Researcher: The target, a PRELI/MSF1 domain-containing protein from Mycosphaerellaceae, is: MKFFSSEHQFDYSWEEVSTNNWRKYSQWNDQAEHVLGVDTLSRSIHPETGILRTERLITCHQTAPQWVKRFLGAGDTSYVYEVSYVDPRAKKVTMCSQNMTFSELLSVQETCVYRPGKTQGKTTFEQHAKIIALCGGWQKIKNSIEEFSVERFKANAAKGREGFERVLAISREVFAEERKKRVMAA

The starting 67-residue minibinder is: MKLKKPKGGTFRVSFPDDEDFELTIPFDEDETEEEREEIVKIVLLLLFAAFFANGNFNKDFTISFSQ

Modelled complex:
């Protein structure tokens, strides 16, 4: 099994980041064109803590050759399961995801945590992945496959941060224009 | 020398707009050619699974293998 960990700071407040997290699969994100659909499976607020728990199924288009899809029993789509926790008292967003497609061959578990940064107007982002190749008997390739998976995860994580930075930038521009309209209309 | 280094195979994943990625695996000396062919097929399947399970959807790529 292999692990990936990284830390990044967004130059946006936790309130901006937490609000815009729901837009990360939207048209504002130019790195999310592969996303065909996002389905909310459940949503609840814990009555004592106020923590918002949301389960989502992410449906993506995939381009694997037909022989690969037939061998793995996969279609033209793949699925990711996501659970998120928004804790307004702790100012913490936690997002956990798991690949559903190909999960019999490779398990990729991701945890992302968003907290207020050390200085006002900043957000700390922590990203962790646990990757397990389920090769059965093929131990000599298990480490190599897990190494490849970490590199692919790292590349996708960088694209994900870029896309979310785009979402945050657009959001800030939109709200700035709205404030100008309100001031001028007064 | 009487002992040979194990031969290896190299998989190259090529992208039109990203860095290429190489993965080299060793073959055991006592493996038959049929066993090595089976390993190559399994590695190809695992590379595709790893590519898509890590969120690399809708990217053009090619995989080649050489010894």
């Amino acid at each position: 099994m292999k692990f990936f960990s990284s830390e990044h700071q967004f130059d946006y407040s936790w309130e901006e980041v937490s609000t815009n997290n729901w837009r990360k699969y939207s048209q504002w994100n130019d790195q999310a064109e592969h996303v065909l659909g996002v389905d909310t499976l459940s949503r609840s607020i814990h009555p004592e803590t106020g923590i918002l728990r949301t389960e989502r199924l992410i449906t993506c288009h995939q381009t694997a050759p037909q022989w690969v899809k037939r061998f793995l029993g996969a279609g033209d789509t793949s699925y990711v399961y996501e659970v998120s926790y928004v804790d307004p008292r702790a100012k913490k967003v936690t997002m956990c995801s798991q690949n559903m497609t190909f999960s019999e061959l490779l398990s990729v578990q991701e945890t992302c945590v968003y907290r207020p940064g050390k200085t006002q107007g900043k957000t700390t982002f922590e990203q962790h992945a646990k990757i397990i190749a389920l090769c059965g008997g093929w131990q000599k390739i298990k480490n190599s496959i897990e190494e490849f998976s970490v590199e692919r995860f790292k590349a996708n994580a960088a694209k994900g941060r870029e896309g979310f930075e785009r979402v945050l930038a657009i959001s800030r521009e939109v709200f700035a224009e709205e404030r100008k309209k309100r001031v001028m209309a007064a | 020398m009487k002992l040979k280094k194990p031969k290896g195979g190299t998989f190259r994943v090529s992208f039109p707009d990203d860095e290429d990625f190489e993965l080299t695996i060793p073959f055991d000396e006592d493996e038959t050619e049929e066993e090595r062919e089976e390993i190559v097929k399994i590695v190809l399947l695992l590379l595709f699974a790893a590519f898509f399970a890590n969120g690399n959807f809708n990217k053009d790529f090619t995989i080649s293998f050489s010894q």

Where do they meet?

Modeller: The binder's helix lies against a largely hydrophobic target surface including Trp67, Phe71, Leu105, Trp138 and Phe148, bordered by Lys140 and Arg152. All structures and binding effects here are computed, with interfaces scored by a model rather than measured.

Researcher: What happens with methionine in place of the binder's Glu31, tyrosine for Ala50 and leucine for Phe51?

Modeller: The modelled interface deteriorates. Tyr50 reaches more of the target, but the binder shifts, loop residue 31 loses its salt bridge to target Lys140, and helix residue 51 leaves target Arg152.

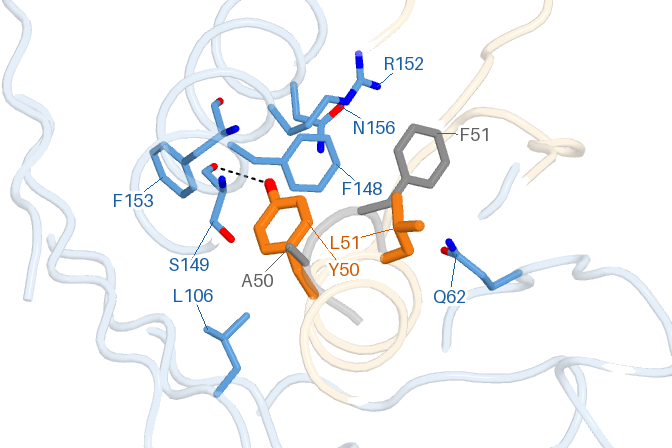
Tyrosine for Ala50 and leucine for Phe51 near target Phe148 and Arg152, with old side chains gray, new ones orange and target residues blue. Dashes in these pictures mark polar contacts in a single prediction; a bond that most other predictions lack is treated as absent in the text.

Researcher: Valine in place of Leu23, and leucine for Lys59?

Modeller: The predicted effect is negative. The shorter strand residue only grazes target Ser144. Leu59 removes a like charge near target Lys159 but finds little to touch.

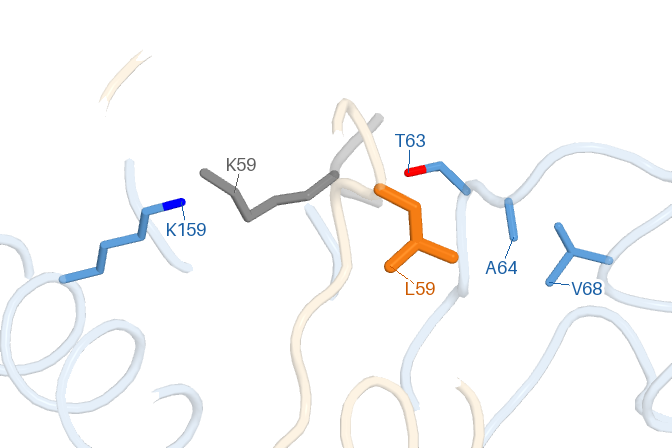
Leucine for Lys59, with target Thr63 and Lys159.

Researcher: Lysine in place of Ile25, glutamate for Ala50 and leucine for Phe57?

Modeller: That is predicted to be very damaging, with no reliable placement of the binder. Ile25 and Ala50 face the target's Ile141 and Phe148, so burying charges there may be costly.

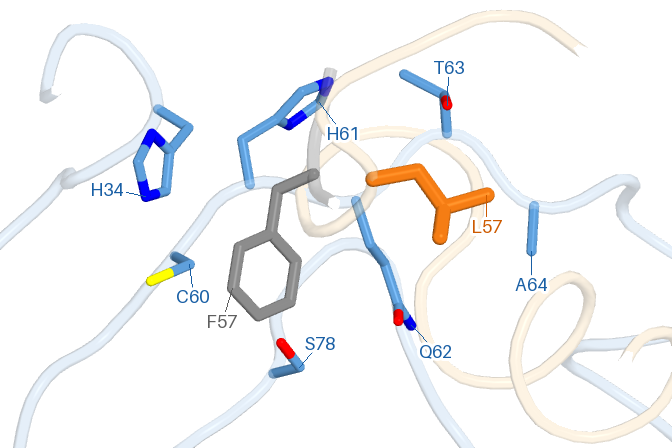
Leucine for Phe57, overlaid on the earlier pose near target His34 and Cys60.

Researcher: Lysine in place of Leu47, tyrosine for Phe48 and tryptophan for Phe57?

Modeller: The variant is far inferior by the score, and its position is uncertain. Leu47 normally rests against target Ile145 and Phe148, plausibly poor surroundings for lysine, though either aromatic swap could contribute.

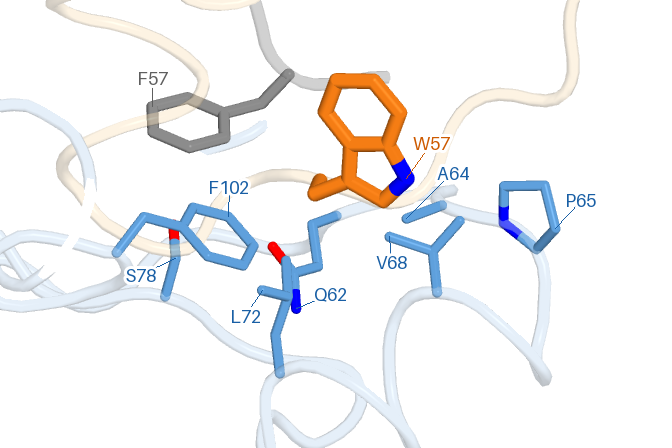
Tryptophan for Phe57, overlaid on the earlier pose near target Gln62 and Pro65.

Researcher: Arginine in place of Phe21, and serine for Ala49?

Modeller: The modelled interface deteriorates sharply, leaving no trustworthy arrangement. Both swaps put polar groups where nonpolar ones meet the target, at Phe148 for residue 21 and at Phe102 and Leu105 for residue 49.

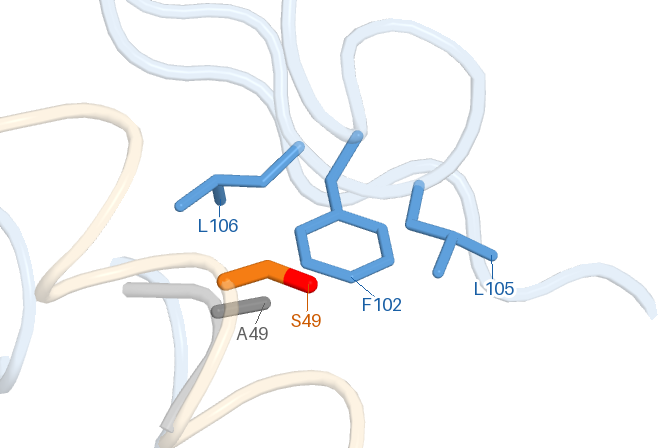
Serine for Ala49, with target Phe102 and Leu105.

Researcher: Methionine in place of Phe48, and tyrosine for Phe65?

Modeller: The modelled interface improves, making this the working design. Helix residue 48 keeps target Val68 and trades Pro65 for Leu72, perhaps because a flexible hydrophobic chain fits better. The binder's residue 65 has no steady contact either way, though its swap cannot be discounted.

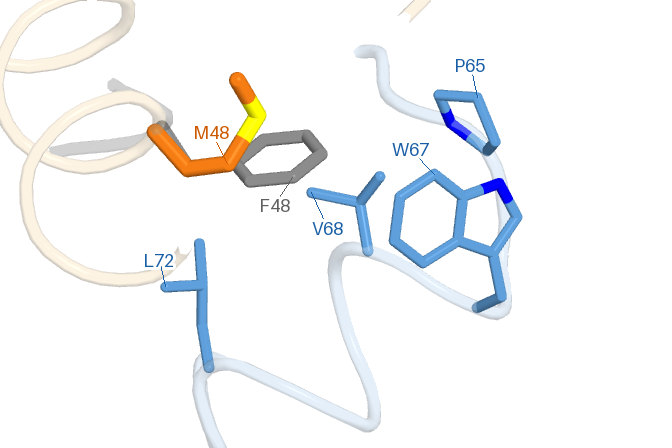
Methionine for Phe48, with target Pro65, Val68 and Leu72.

Researcher: Glutamine in place of Phe21, leucine for Ile42 and alanine for Phe52?

Modeller: The predicted effect is positive, and all three carry forward. Gln21 keeps target Phe148 and hydrogen-bonds to Arg152. Leu42 meets target Trp138 and Ile141, where isoleucine now lacks steady contact. Ala52 gives up most of the ring's contacts, possibly allowing the binder's accompanying shift.

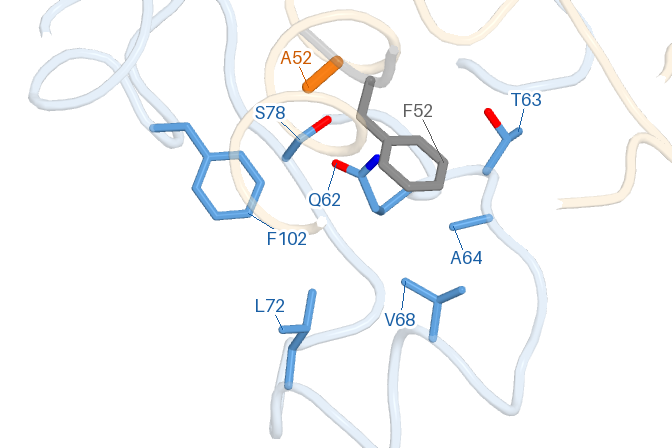
Alanine for Phe52, with target Gln62, Ala64 and Phe102.

Researcher: Aspartate in place of Glu19, leucine for Asn54 and aspartate for Asn56?

Modeller: This variant is inferior by the score. Leu54 loses asparagine's hydrogen bonds to the target backbone at Ser149 and Phe153. Asp56 exchanges most of a hydrogen-bond network around target Thr63 for a salt bridge with Arg152. Residue 19 stays off the interface.

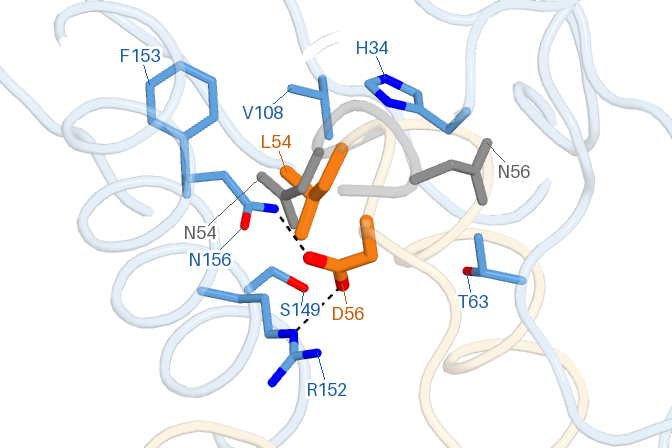
Aspartate for Asn56 and leucine for Asn54, with target Thr63, Ser149 and Arg152.

Researcher: Histidine in place of Met48, and tryptophan for Phe51?

Modeller: The predicted effect is strongly negative. His48 retains target Val68 but loses Phe102, while Trp51 loses target Phe148. A polar ring and a bulkier ring may both fit poorly along this helix face.

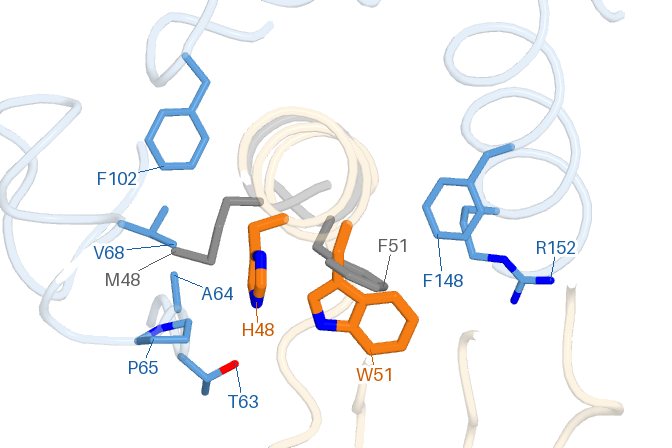
Histidine for Met48 and tryptophan for Phe51, with target Val68, Phe102 and Phe148.

Researcher: Valine in place of both Leu23 and Ala53, and aspartate for Asn56?

Modeller: The variant is superior by the score and becomes the working design. Val23 moves from target Ser144 to Phe148, Val53 adds target Leu106, and Asp56 pairs with target Arg152 and hydrogen-bonds to Asn156. Val23 and Asp56 also appear in inferior variants, so context may matter. Extra hydrophobic filling by Val53 is a plausible contributor, but is not isolated.

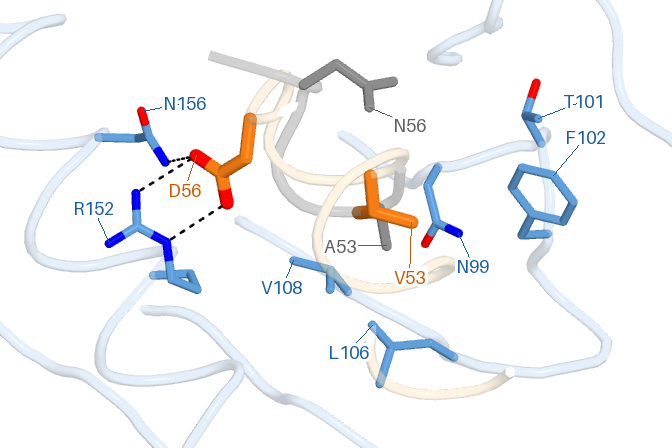
Aspartate for Asn56 and valine for Ala53, with the old binder overlaid on the new pose, near target Leu106 and Arg152.

Researcher: Isoleucine in place of Leu47, and asparagine for Phe61?

Modeller: The modelled interface deteriorates greatly. Ile47 keeps target Phe148 but loses Ile145, suggesting that branching matters, and loop residue 61 loses its hydrophobic contact with target Pro65.

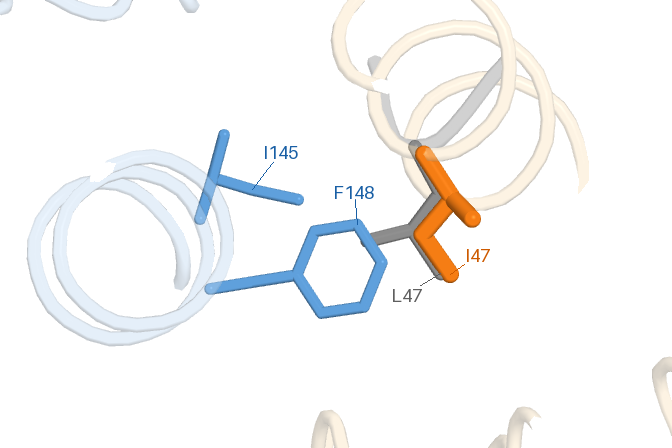
Isoleucine for Leu47, with target Ile145 and Phe148.

Researcher: Arginine in place of Gln21, leucine for Asn54 and glycine for Asn58?

Modeller: These are predicted to be damaging. Arg21 trades a hydrogen bond to the target backbone for a salt bridge with Glu151. Leu54 touches more of the target, but Gly58 loses the bond to target His61, and binder Asp56 no longer bonds to target Asn156.

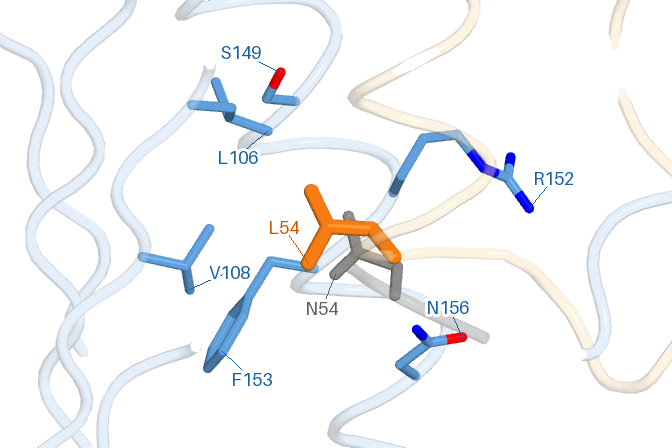
Leucine for Asn54, with target Val108, Arg152 and Phe153.

Researcher: Tryptophan in place of Phe15, valine for Leu46 and phenylalanine for Asn58?

Modeller: The result is far inferior by the score. Trp15 adds target Phe148, and Val46 keeps leucine's partners. Phe58 moves to target Glu33 and His34, abandoning hydrogen bonds to the backbone of His61 and Thr63 that may anchor the binder's loop.

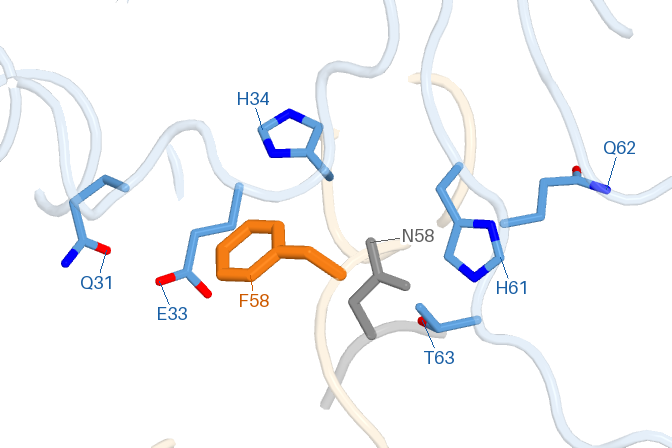
Phenylalanine for Asn58, with target His34, His61 and Thr63.

Researcher: Methionine in place of Leu42, phenylalanine for Asn54 and leucine for Lys59?

Modeller: The predicted effect is heavily negative. Met42 loses target Trp138, and Leu59 loses lysine's hydrogen bond to target Asn156. Phe54 reaches target Val108 as binder Val53 loses it, which suggests crowding.

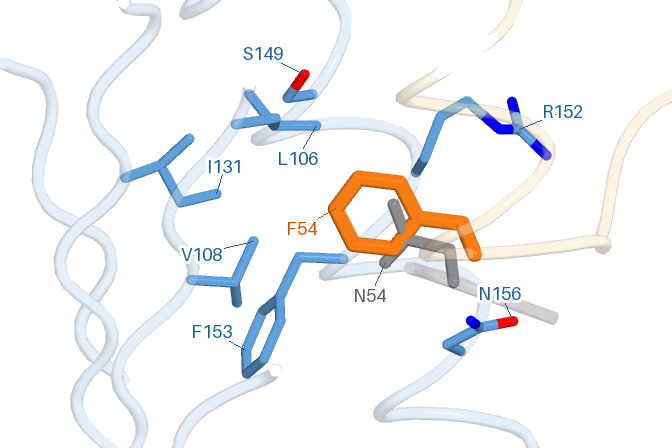
Phenylalanine for Asn54, with target Val108, Arg152 and Phe153.

Researcher: Glycine in place of Asp18, and leucine for Asn54?

Modeller: The modelled interface deteriorates. Gly18 forfeits a loop salt bridge to target Arg152. Leu54 again adds contacts without an overall gain, so the spot may suit a small polar residue, though position 54 never changes alone.

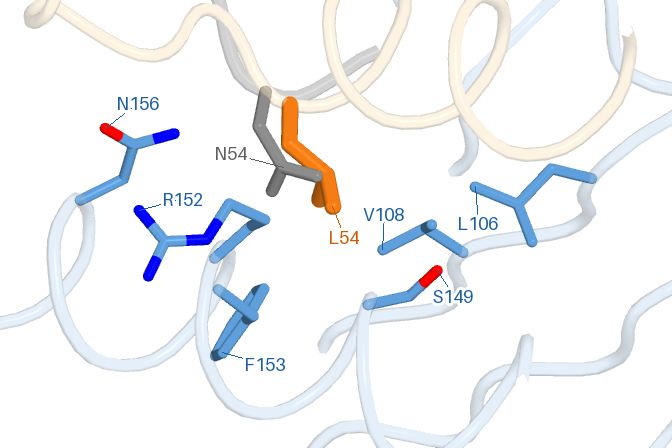
Leucine for Asn54, with target Ser149, Arg152 and Asn156.

Researcher: Lysine in place of Glu31, glutamate for Leu42 and tryptophan for Phe51?

Modeller: Together they are predicted to be severely damaging. Lys31 cannot keep the salt bridge to target Lys140. Glu42 withdraws from target Trp138 and Ile141, as might be expected of a charge beside hydrophobic residues, and Trp51 leaves target Phe148 for Thr63.

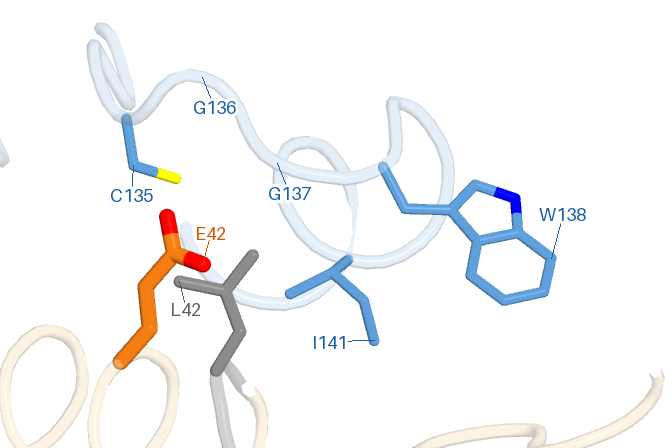
Glutamate for Leu42, with target Cys135, Trp138 and Ile141.

Researcher: Which design comes out best overall?

Modeller: The one carrying Gln21, Val23, Leu42, Met48, Ala52, Val53, Asp56 and Tyr65, with a confidently modelled interface far superior to the start by the score: MKLKKPKGGTFRVSFPDDEDQEVTIPFDEDETEEEREEIVKLVLLLLMAAFAVNGDFNKDFTISYSQ

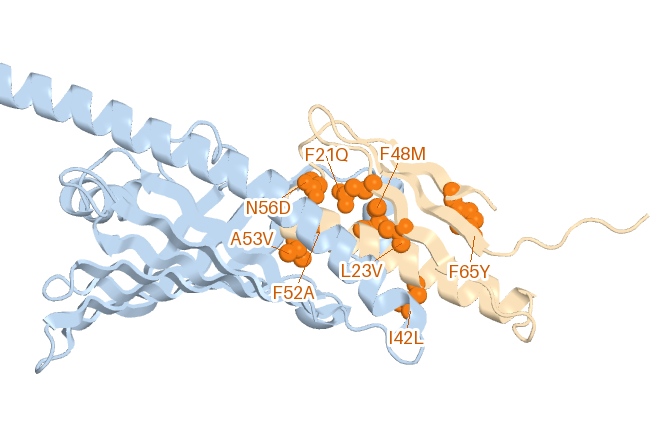
The final complex, with the target pale blue, the binder pale orange and side chains differing from the start as orange spheres.

Researcher: What does this target want from a binder?

Modeller: Since the swaps come in groups, individual preferences are inferences. The predictions favor a hydrophobic helix face: Leu42 against target Trp138 and Ile141, Leu46 and Leu47 against target Ile145, flexible Met48 by target Val68 and Leu72, and Phe51 on target Phe148. Small residues suit positions 49, 50 and 52, with valine at 53 beside target Leu106.

Around that core, they favor acidic binder residues, Glu31 for target Lys140 and Asp18 and Asp56 for target Arg152, with Gln21 and Asn58 bonding to the target backbone. They disfavor charges on the hydrophobic face, tryptophan at 51, and hydrophobic replacements for Asn54 or Lys59, even when these touch more of the target.